Scientist: A tyrosine on one of the target's strands lies where a strand and a helix of our minibinder meet. The target is a ferrous iron transporter FeoA-like domain-containing protein from Bacteroidota.

Its sequence is MATVIDLEHGQKGIIREFTGITLPIKLLELGCLPGNILELIQVAPFKDPIYINVNGSHIAIRRSLARQIELDIIEDSMGV

The starting binder is QNKPVELFKDEDGNIIIKRNIGGKYGWKELLKALKELAKEAKTKEFKEMLIVALLALIDYYRNKDGSLSEKGAEEIYNLIKELMQ

Here is the predicted structure of the unmutated complex.
């Protein structure tokens, strides 16, 4: 299952339903919810922490938290 | 309150730094706020969170927007260097 740590720079994913995980309430309040879009913006030199855009919020989170967020990675297929 | 940058820390040790990208905040306001947070940064973890936020600032305002001045970029890189010590 793909997670935030599997995104490439600038790549986006749709957040999947949470199964067996608990995210910090503040992340939920910022829009880190199933169905919303998450974009990888920047990664620190040692791949931790990770800077993302989720539902319009620009936030930095630890890699350990990012790997808990499962995504459906968006393929660039808008040409159809 | 609407602040350019907000910090959230929970009991489990999760640190979340939010950059409020609104129509009112440019790179100068964001950098000023990050400098203020850097004064309070005591742990390696918090410093690392600030570093990634500063790198993201360069990515948007120099590489995409183009509005970040040469002196502004220098200030950001110098702050990153200080935080890495």
């Amino acid at each position: 299952m793909a997670t935030v740590i599997d995104l490439e720079h600038g790549q986006k994913g749709i957040i999947r339903e949470f199964t067996g995980i608990t995210l910090p309430i503040k992340l939920l309040e910022l829009g880190c919810l199933p169905g919303n879009i998450l974009e990888l913006i920047q990664v620190a030199p040692f791949k931790d922490p990770i800077y993302i855009n989720v539902n319009g919020s620009h936030i930095a989170i630890r890699r350990s938290l990012a790997r808990q967020i499962e995504l459906d990675i968006i393929e660039d297929s808008m040409g159809v | 309150q609407n602040k350019p940058v907000e910090l959230f820390k929970d009991e489990d040790g999760n640190i979340i730094i939010k950059r409020n990208i609104g129509g009112k905040y440019g790179w100068k306001e964001l950098l000023k706020a990050l400098k203020e947070l850097a004064k309070e940064a005591k742990t390696k973890e918090f410093k690392e969170m600030l570093i990634v936020a500063l790198l993201a600032l360069i990515d948007y305002y120099r590489n995409k927007d183009g509005s970040l001045s040469e002196k502004g970029a220098e200030e950001i890189y110098n702050l990153i260097k200080e935080l890495m010590q």

How do they fit together, and what do edits do?

Colleague: The binder's second strand pairs with the backbone of target His58 and Ala60, while its second helix lies across target Gln42 to Ala44, Pro49 and that tyrosine, Tyr51. All the structures and outcomes here are predictions from models, untested by experiment.

Scientist: What happens with binder Arg19 to Leu, on the second strand?

Colleague: Predicted binding is greatly improved, and the edit is carried forward. Arginine hydrogen-bonds to target Tyr51 and His58. Leucine keeps the backbone bond to His58 and rests against Tyr51, which suggests that this ring favors a nonpolar neighbor. Binder Ile16 also gains contact with target Ile61, and binder Glu45 and Met49 form new interactions with target Arg62.

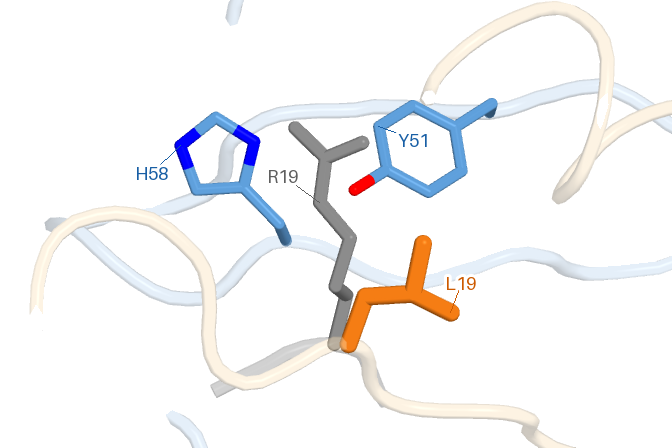
Binder Arg19 to Leu, with the old side chain gray, the new one orange, and target Tyr51 and His58 blue. Dashes in these pictures mark polar contacts in a single prediction; some don't hold up in repeat predictions, and the text doesn't count them.

Scientist: And Ala56 to Met, on the binder's second helix?

Colleague: The modelled interaction gets much weaker, so alanine stays. Methionine still touches target Tyr51 and reaches Ile41, but binder Val52 loses target Val43 and Ile50. The longer side chain may keep the helix from settling.

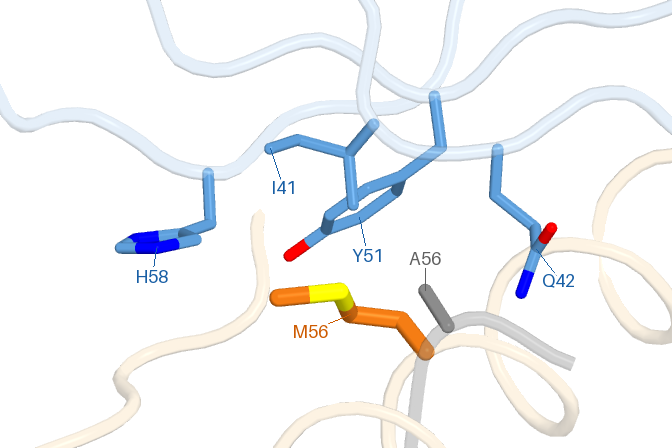
Binder Ala56 to Met beside target Ile41, Gln42, Tyr51 and His58.

Scientist: What about binder Leu19 to Ser?

Colleague: That is predicted to impair binding, and leucine remains. Serine preserves the backbone bond to target His58 but replaces packing against Tyr51 with a hydrogen bond. As with arginine, a polar link seems to be worth less than nonpolar cover for the ring.

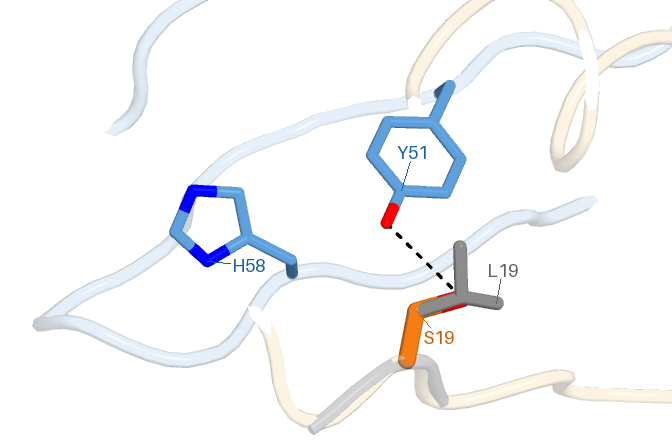
Binder Leu19 to Ser beside target Tyr51 and His58.

Scientist: How does Ala53 to Val fare, on the binder's second helix?

Colleague: This candidate is expected to be a stronger binder and becomes the best design so far. Alanine only grazes target Tyr51, whereas valine lightly touches both Tyr51 and Ala60. It may fill a small gap between them.

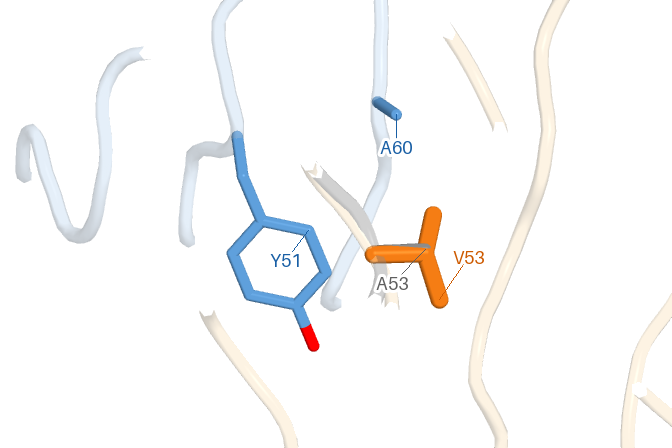
Binder Ala53 to Val near target Tyr51 and Ala60.

Scientist: On the binder's first strand, what does Phe8 to Tyr do?

Colleague: Predicted binding is essentially unchanged, so phenylalanine stays. Either ring lies against target Lys26, and the added hydroxyl finds no new partner.

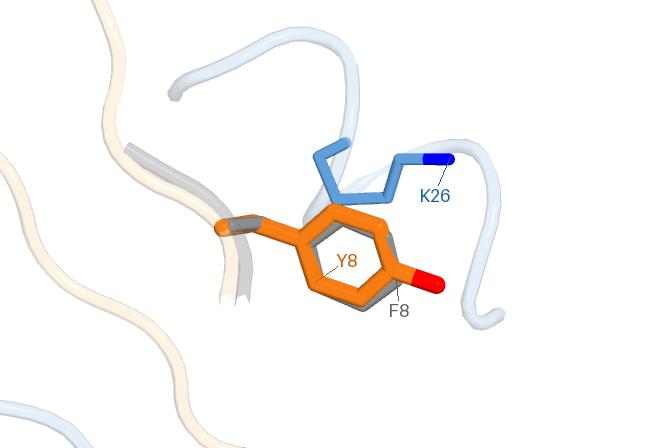
Binder Phe8 to Tyr beside target Lys26.

Scientist: Suppose the binder's second helix takes both Phe46 to Met and Arg62 to Lys?

Colleague: The pair is predicted to improve binding, and both edits join Leu19 and Val53. Neither position is in steady contact with the target before or after, so the contacts don't explain the gain, and neither edit can be credited alone.

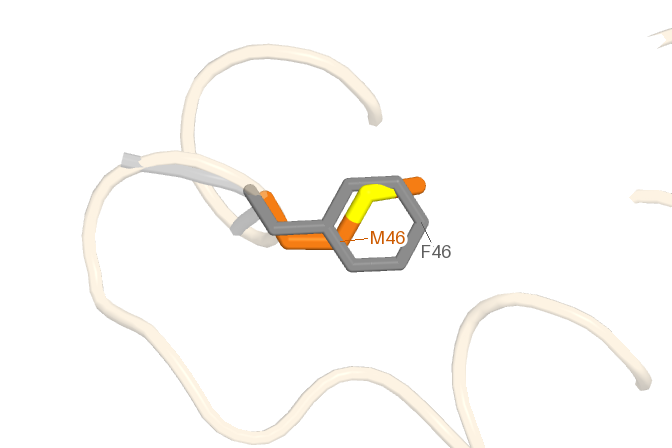
Binder Phe46 to Met, with no target residue close enough to draw.

Scientist: What about Ile16 to Lys, on the binder's second strand?

Colleague: Predicted binding is sharply reduced, so the edit is dropped. Isoleucine nestles among target Lys26, Leu27, Ile59 and Ile61, while lysine only brushes that area. Binder Phe8, Asn14 and Lys18 lose contacts too. A charged group is probably costly on such a greasy patch.

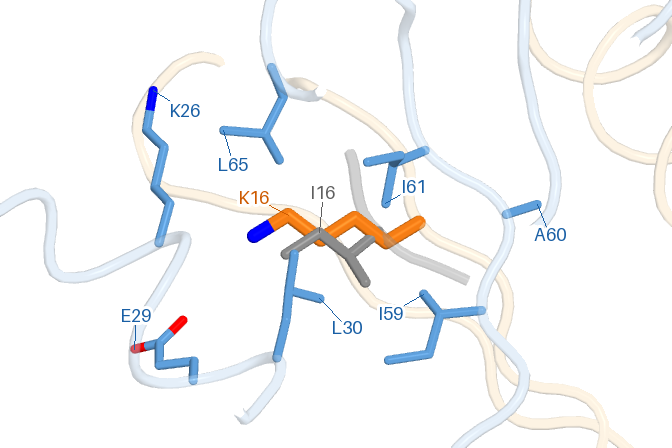
Binder Ile16 to Lys among target Lys26, Glu29, Leu30, Ile59, Ala60, Ile61 and Leu65.

Scientist: And Val52 to Ile, on the binder's second helix?

Colleague: The modelled interaction gets weaker, and valine is retained. Valine fits against target Gln42, Val43, Ala44, Pro49, Ile50 and Tyr51. Isoleucine loses Ile50 and Tyr51, and binder Leu55 comes away from target Gln42. Even one extra carbon appears to be too much for this hollow.

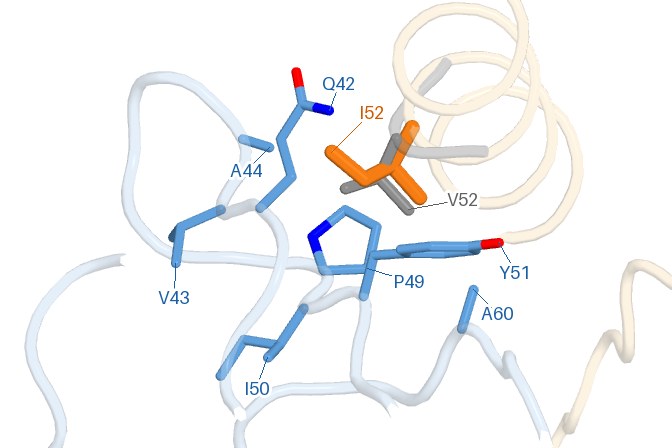
Binder Val52 to Ile amid target Gln42 to Ala44, Pro49 to Tyr51, and Ala60.

Scientist: What does binder Val52 to Tyr do?

Colleague: It is expected to make a far weaker binder, so valine stays. Tyrosine keeps target Ala44 and Pro49 but trades the rest of the hollow for Phe46 and Asp48. Binder Leu55 again loses target Gln42. The ring is presumably too large to sit where valine does.

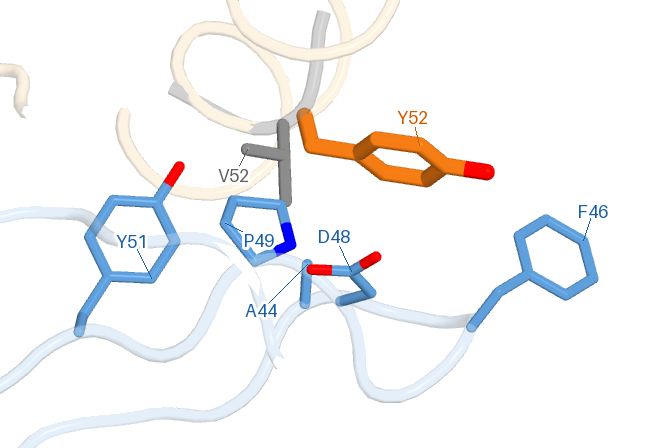
Binder Val52 to Tyr near target Ala44, Phe46, Asp48, Pro49 and Tyr51, with the old binder laid onto the new pose.

Scientist: How does binder Phe8 to Tyr fare now that Met46 and Lys62 are present?

Colleague: Predicted binding is again about the same, and the edit isn't kept. Tyrosine simply reproduces phenylalanine's contact with target Lys26.

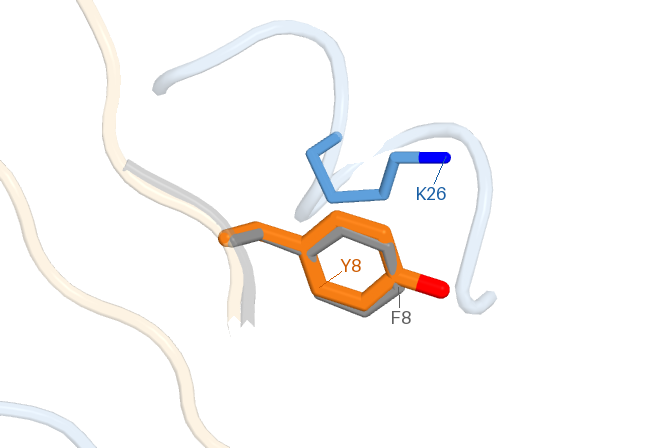
Binder Phe8 to Tyr next to target Lys26.

Scientist: What about Ala56 to Tyr in the binder?

Colleague: It is predicted to impair binding severely, so alanine remains. Tyrosine adds target Ile41 and His58 to the existing Tyr51 contact, but binder Val52 loses target Ile50 and Tyr51, and binder Leu55 loses target Gln42. As with methionine, bulk here seems to buy local contacts at the expense of the neighbors' fit.

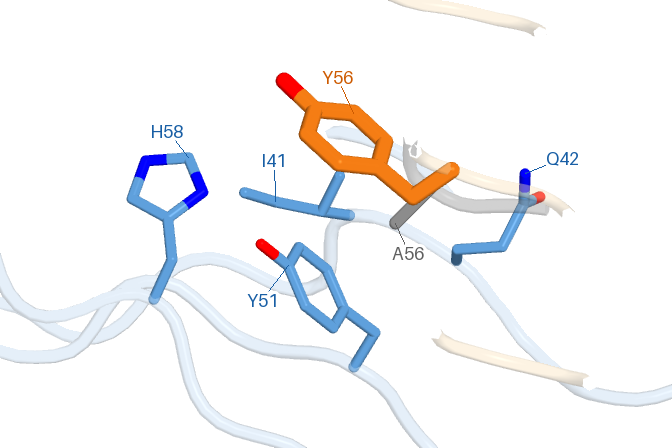
Binder Ala56 to Tyr beside target Ile41, Gln42, Tyr51 and His58.

Scientist: Suppose Ile17 to Leu on the binder's second strand comes with Glu48 to Arg on its second helix?

Colleague: Predicted binding is greatly reduced, and neither is kept. Leucine maintains the backbone hydrogen bond to target Ala60. Arginine touches target Pro49 and gives up glutamate's salt bridge to target Arg62. Like charges may repel, or leucine may suit a strand less well than isoleucine, but this candidate can't separate the two effects.

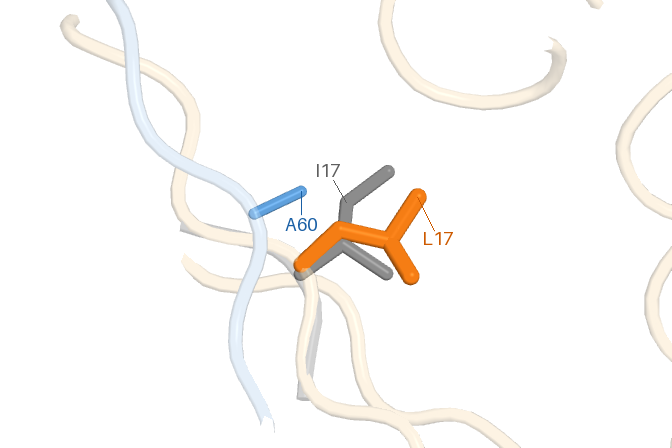
Binder Ile17 to Leu beside target Ala60.

Scientist: And Leu55 to Ile, on the binder's second helix?

Colleague: The modelled interaction holds steady, so leucine stays. Both isomers lean on target Gln42, a contact that seems indifferent to where the side chain branches.

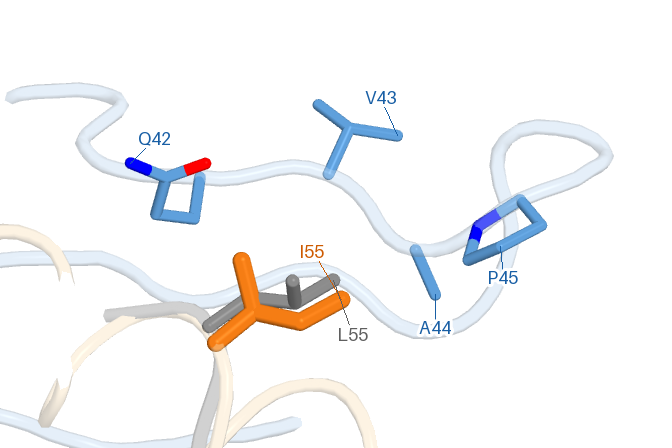
Binder Leu55 to Ile near target Gln42, Val43, Ala44 and Pro45.

Scientist: What happens with binder Glu48 to Asp?

Colleague: Predicted binding is effectively unchanged, and glutamate remains. The shorter aspartate keeps the negative charge and touches target Pro49, but no longer forms the salt bridge to target Arg62. That bridge therefore looks dispensable, at least with an acidic residue here.

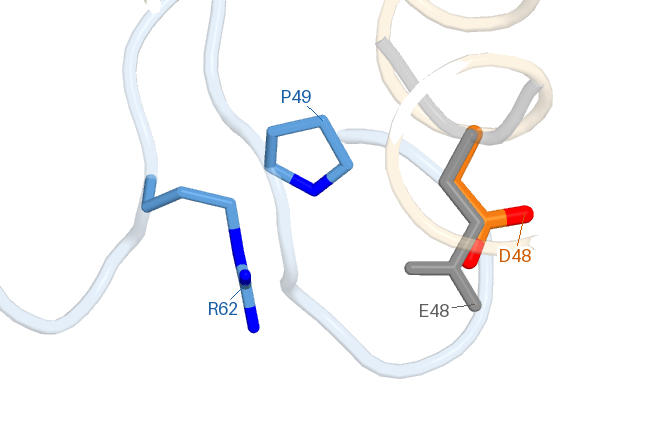
Binder Glu48 to Asp near target Pro49 and Arg62.

Scientist: How about binder Glu45 to Val, a turn earlier on that helix?

Colleague: It is expected to bind about as well, and the edit isn't adopted. Both side chains rest against target Arg62, so this contact apparently doesn't need a negative charge.

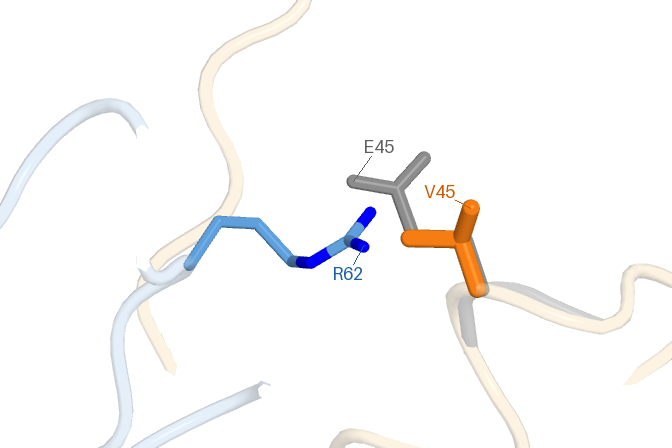
Binder Glu45 to Val beside target Arg62.

Scientist: What if binder Ile16 to Leu is combined with Val52 to Ile?

Colleague: The modelled interaction gets much weaker, and both are discarded. Leucine keeps target Leu27 and Ile61 but loses Lys26 and Ile59, while binder Ile52 repeats its earlier losses. The predicted drop is larger than for Val52 to Ile alone, suggesting that shape matters at position 16 as well as greasiness.

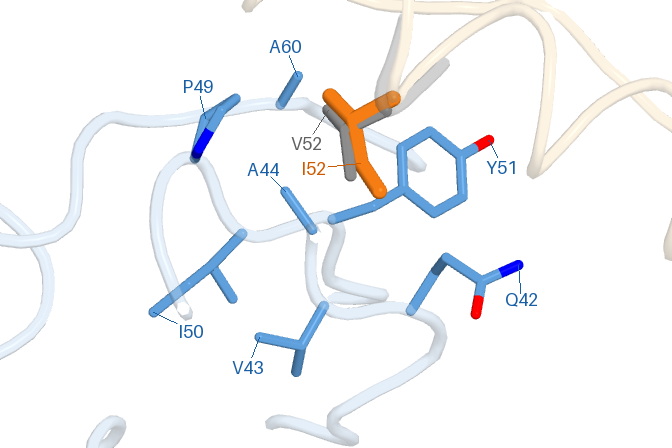
Binder Val52 to Ile beside target Gln42 to Ala44, Pro49 to Tyr51, and Ala60.

Scientist: And binder Leu19 to Met, with Lys64 to Glu on the second helix?

Colleague: Together they leave predicted binding about level, so neither is carried forward. Methionine, like leucine, covers target Tyr51 and keeps the backbone bond to His58, consistent with a nonpolar preference there. Glutamate gives up only lysine's faint touch on target Ile41.

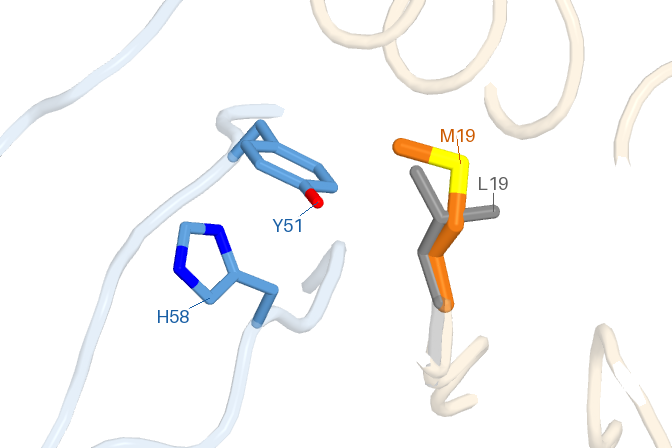
Binder Leu19 to Met beside target Tyr51 and His58.

Scientist: What does Met49 to Trp do, on the binder's second helix?

Colleague: This candidate is expected to be a weaker binder, so methionine stays. Tryptophan retains target Pro49, Ala60 and Ile61 and adds Arg62, and contacts appear elsewhere with target Ile41 and Pro45. However, binder Val52 loses target Tyr51, and binder Glu48 loses its salt bridge. The rigid ring may shift the helix into a poorer fit.

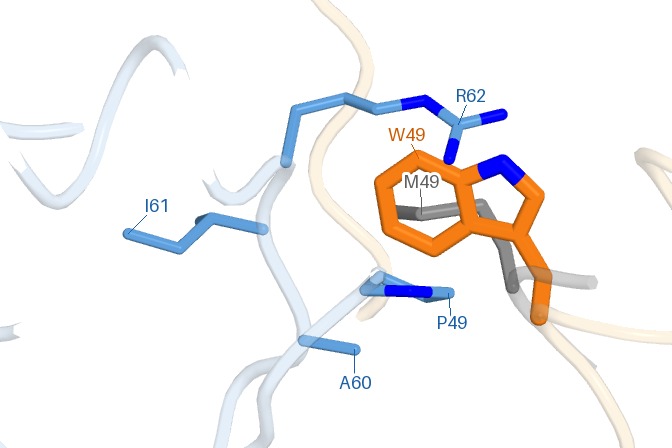
Binder Met49 to Trp among target Pro49, Ala60, Ile61 and Arg62.

Scientist: What about binder Phe8 to Ile?

Colleague: Predicted binding is much the same, and phenylalanine is retained. Isoleucine touches target Leu30 as well as Lys26. Nearby, binder Asn14 trades target Pro24 for Leu65, and binder Ile16 trades target Lys26 for Leu30 and Leu65. These exchanges may roughly cancel.

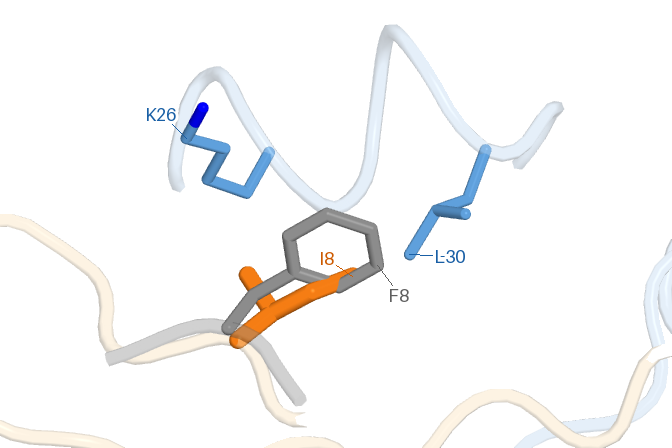
Binder Phe8 to Ile beside target Lys26 and Leu30.

Scientist: Which design comes out best overall?

Colleague: The one carrying Arg19 to Leu, Ala53 to Val, Phe46 to Met and Arg62 to Lys. It is expected to be a far stronger binder than the start, and its interface is modelled with confidence.

Its sequence is QNKPVELFKDEDGNIIIKLNIGGKYGWKELLKALKELAKEAKTKEMKEMLIVVLLALIDYYKNKDGSLSEKGAEEIYNLIKELMQ

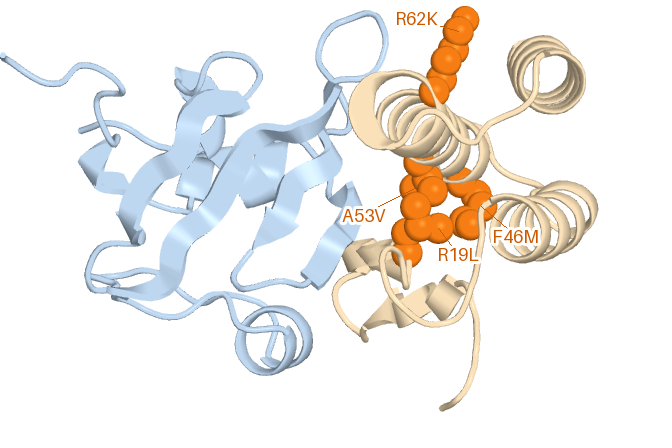
The whole final complex, with the target pale blue, the binder pale orange, and side chains that differ from the start as orange spheres.

Scientist: So what does this target want from a binder?

Colleague: The predictions favor a paired strand flanked by closely fitting nonpolar side chains. Binder positions 17 and 19 supply backbone hydrogen bonds to target Ala60 and His58. Isoleucine at 16 suits the patch around target Leu27, Ile59 and Ile61, while leucine at 19, or probably methionine, covers target Tyr51.

On the binder's helix, they favor valine at 52 in the hollow beside target Tyr51, valine at 53, a small alanine at 56 and flexible methionine at 49. Either acidic residue serves at 48, and positions 8, 45 and 55 tolerate the alternatives tried. Binder Met46 and Lys62 are favored as a pair, for reasons that remain unclear.

They disfavor lysine at 16, arginine or serine at 19, and the combination of Leu17 with Arg48. They also argue against extra bulk at 49, 52 and 56, where a larger side chain can reach new target residues yet disturb the packing already in place.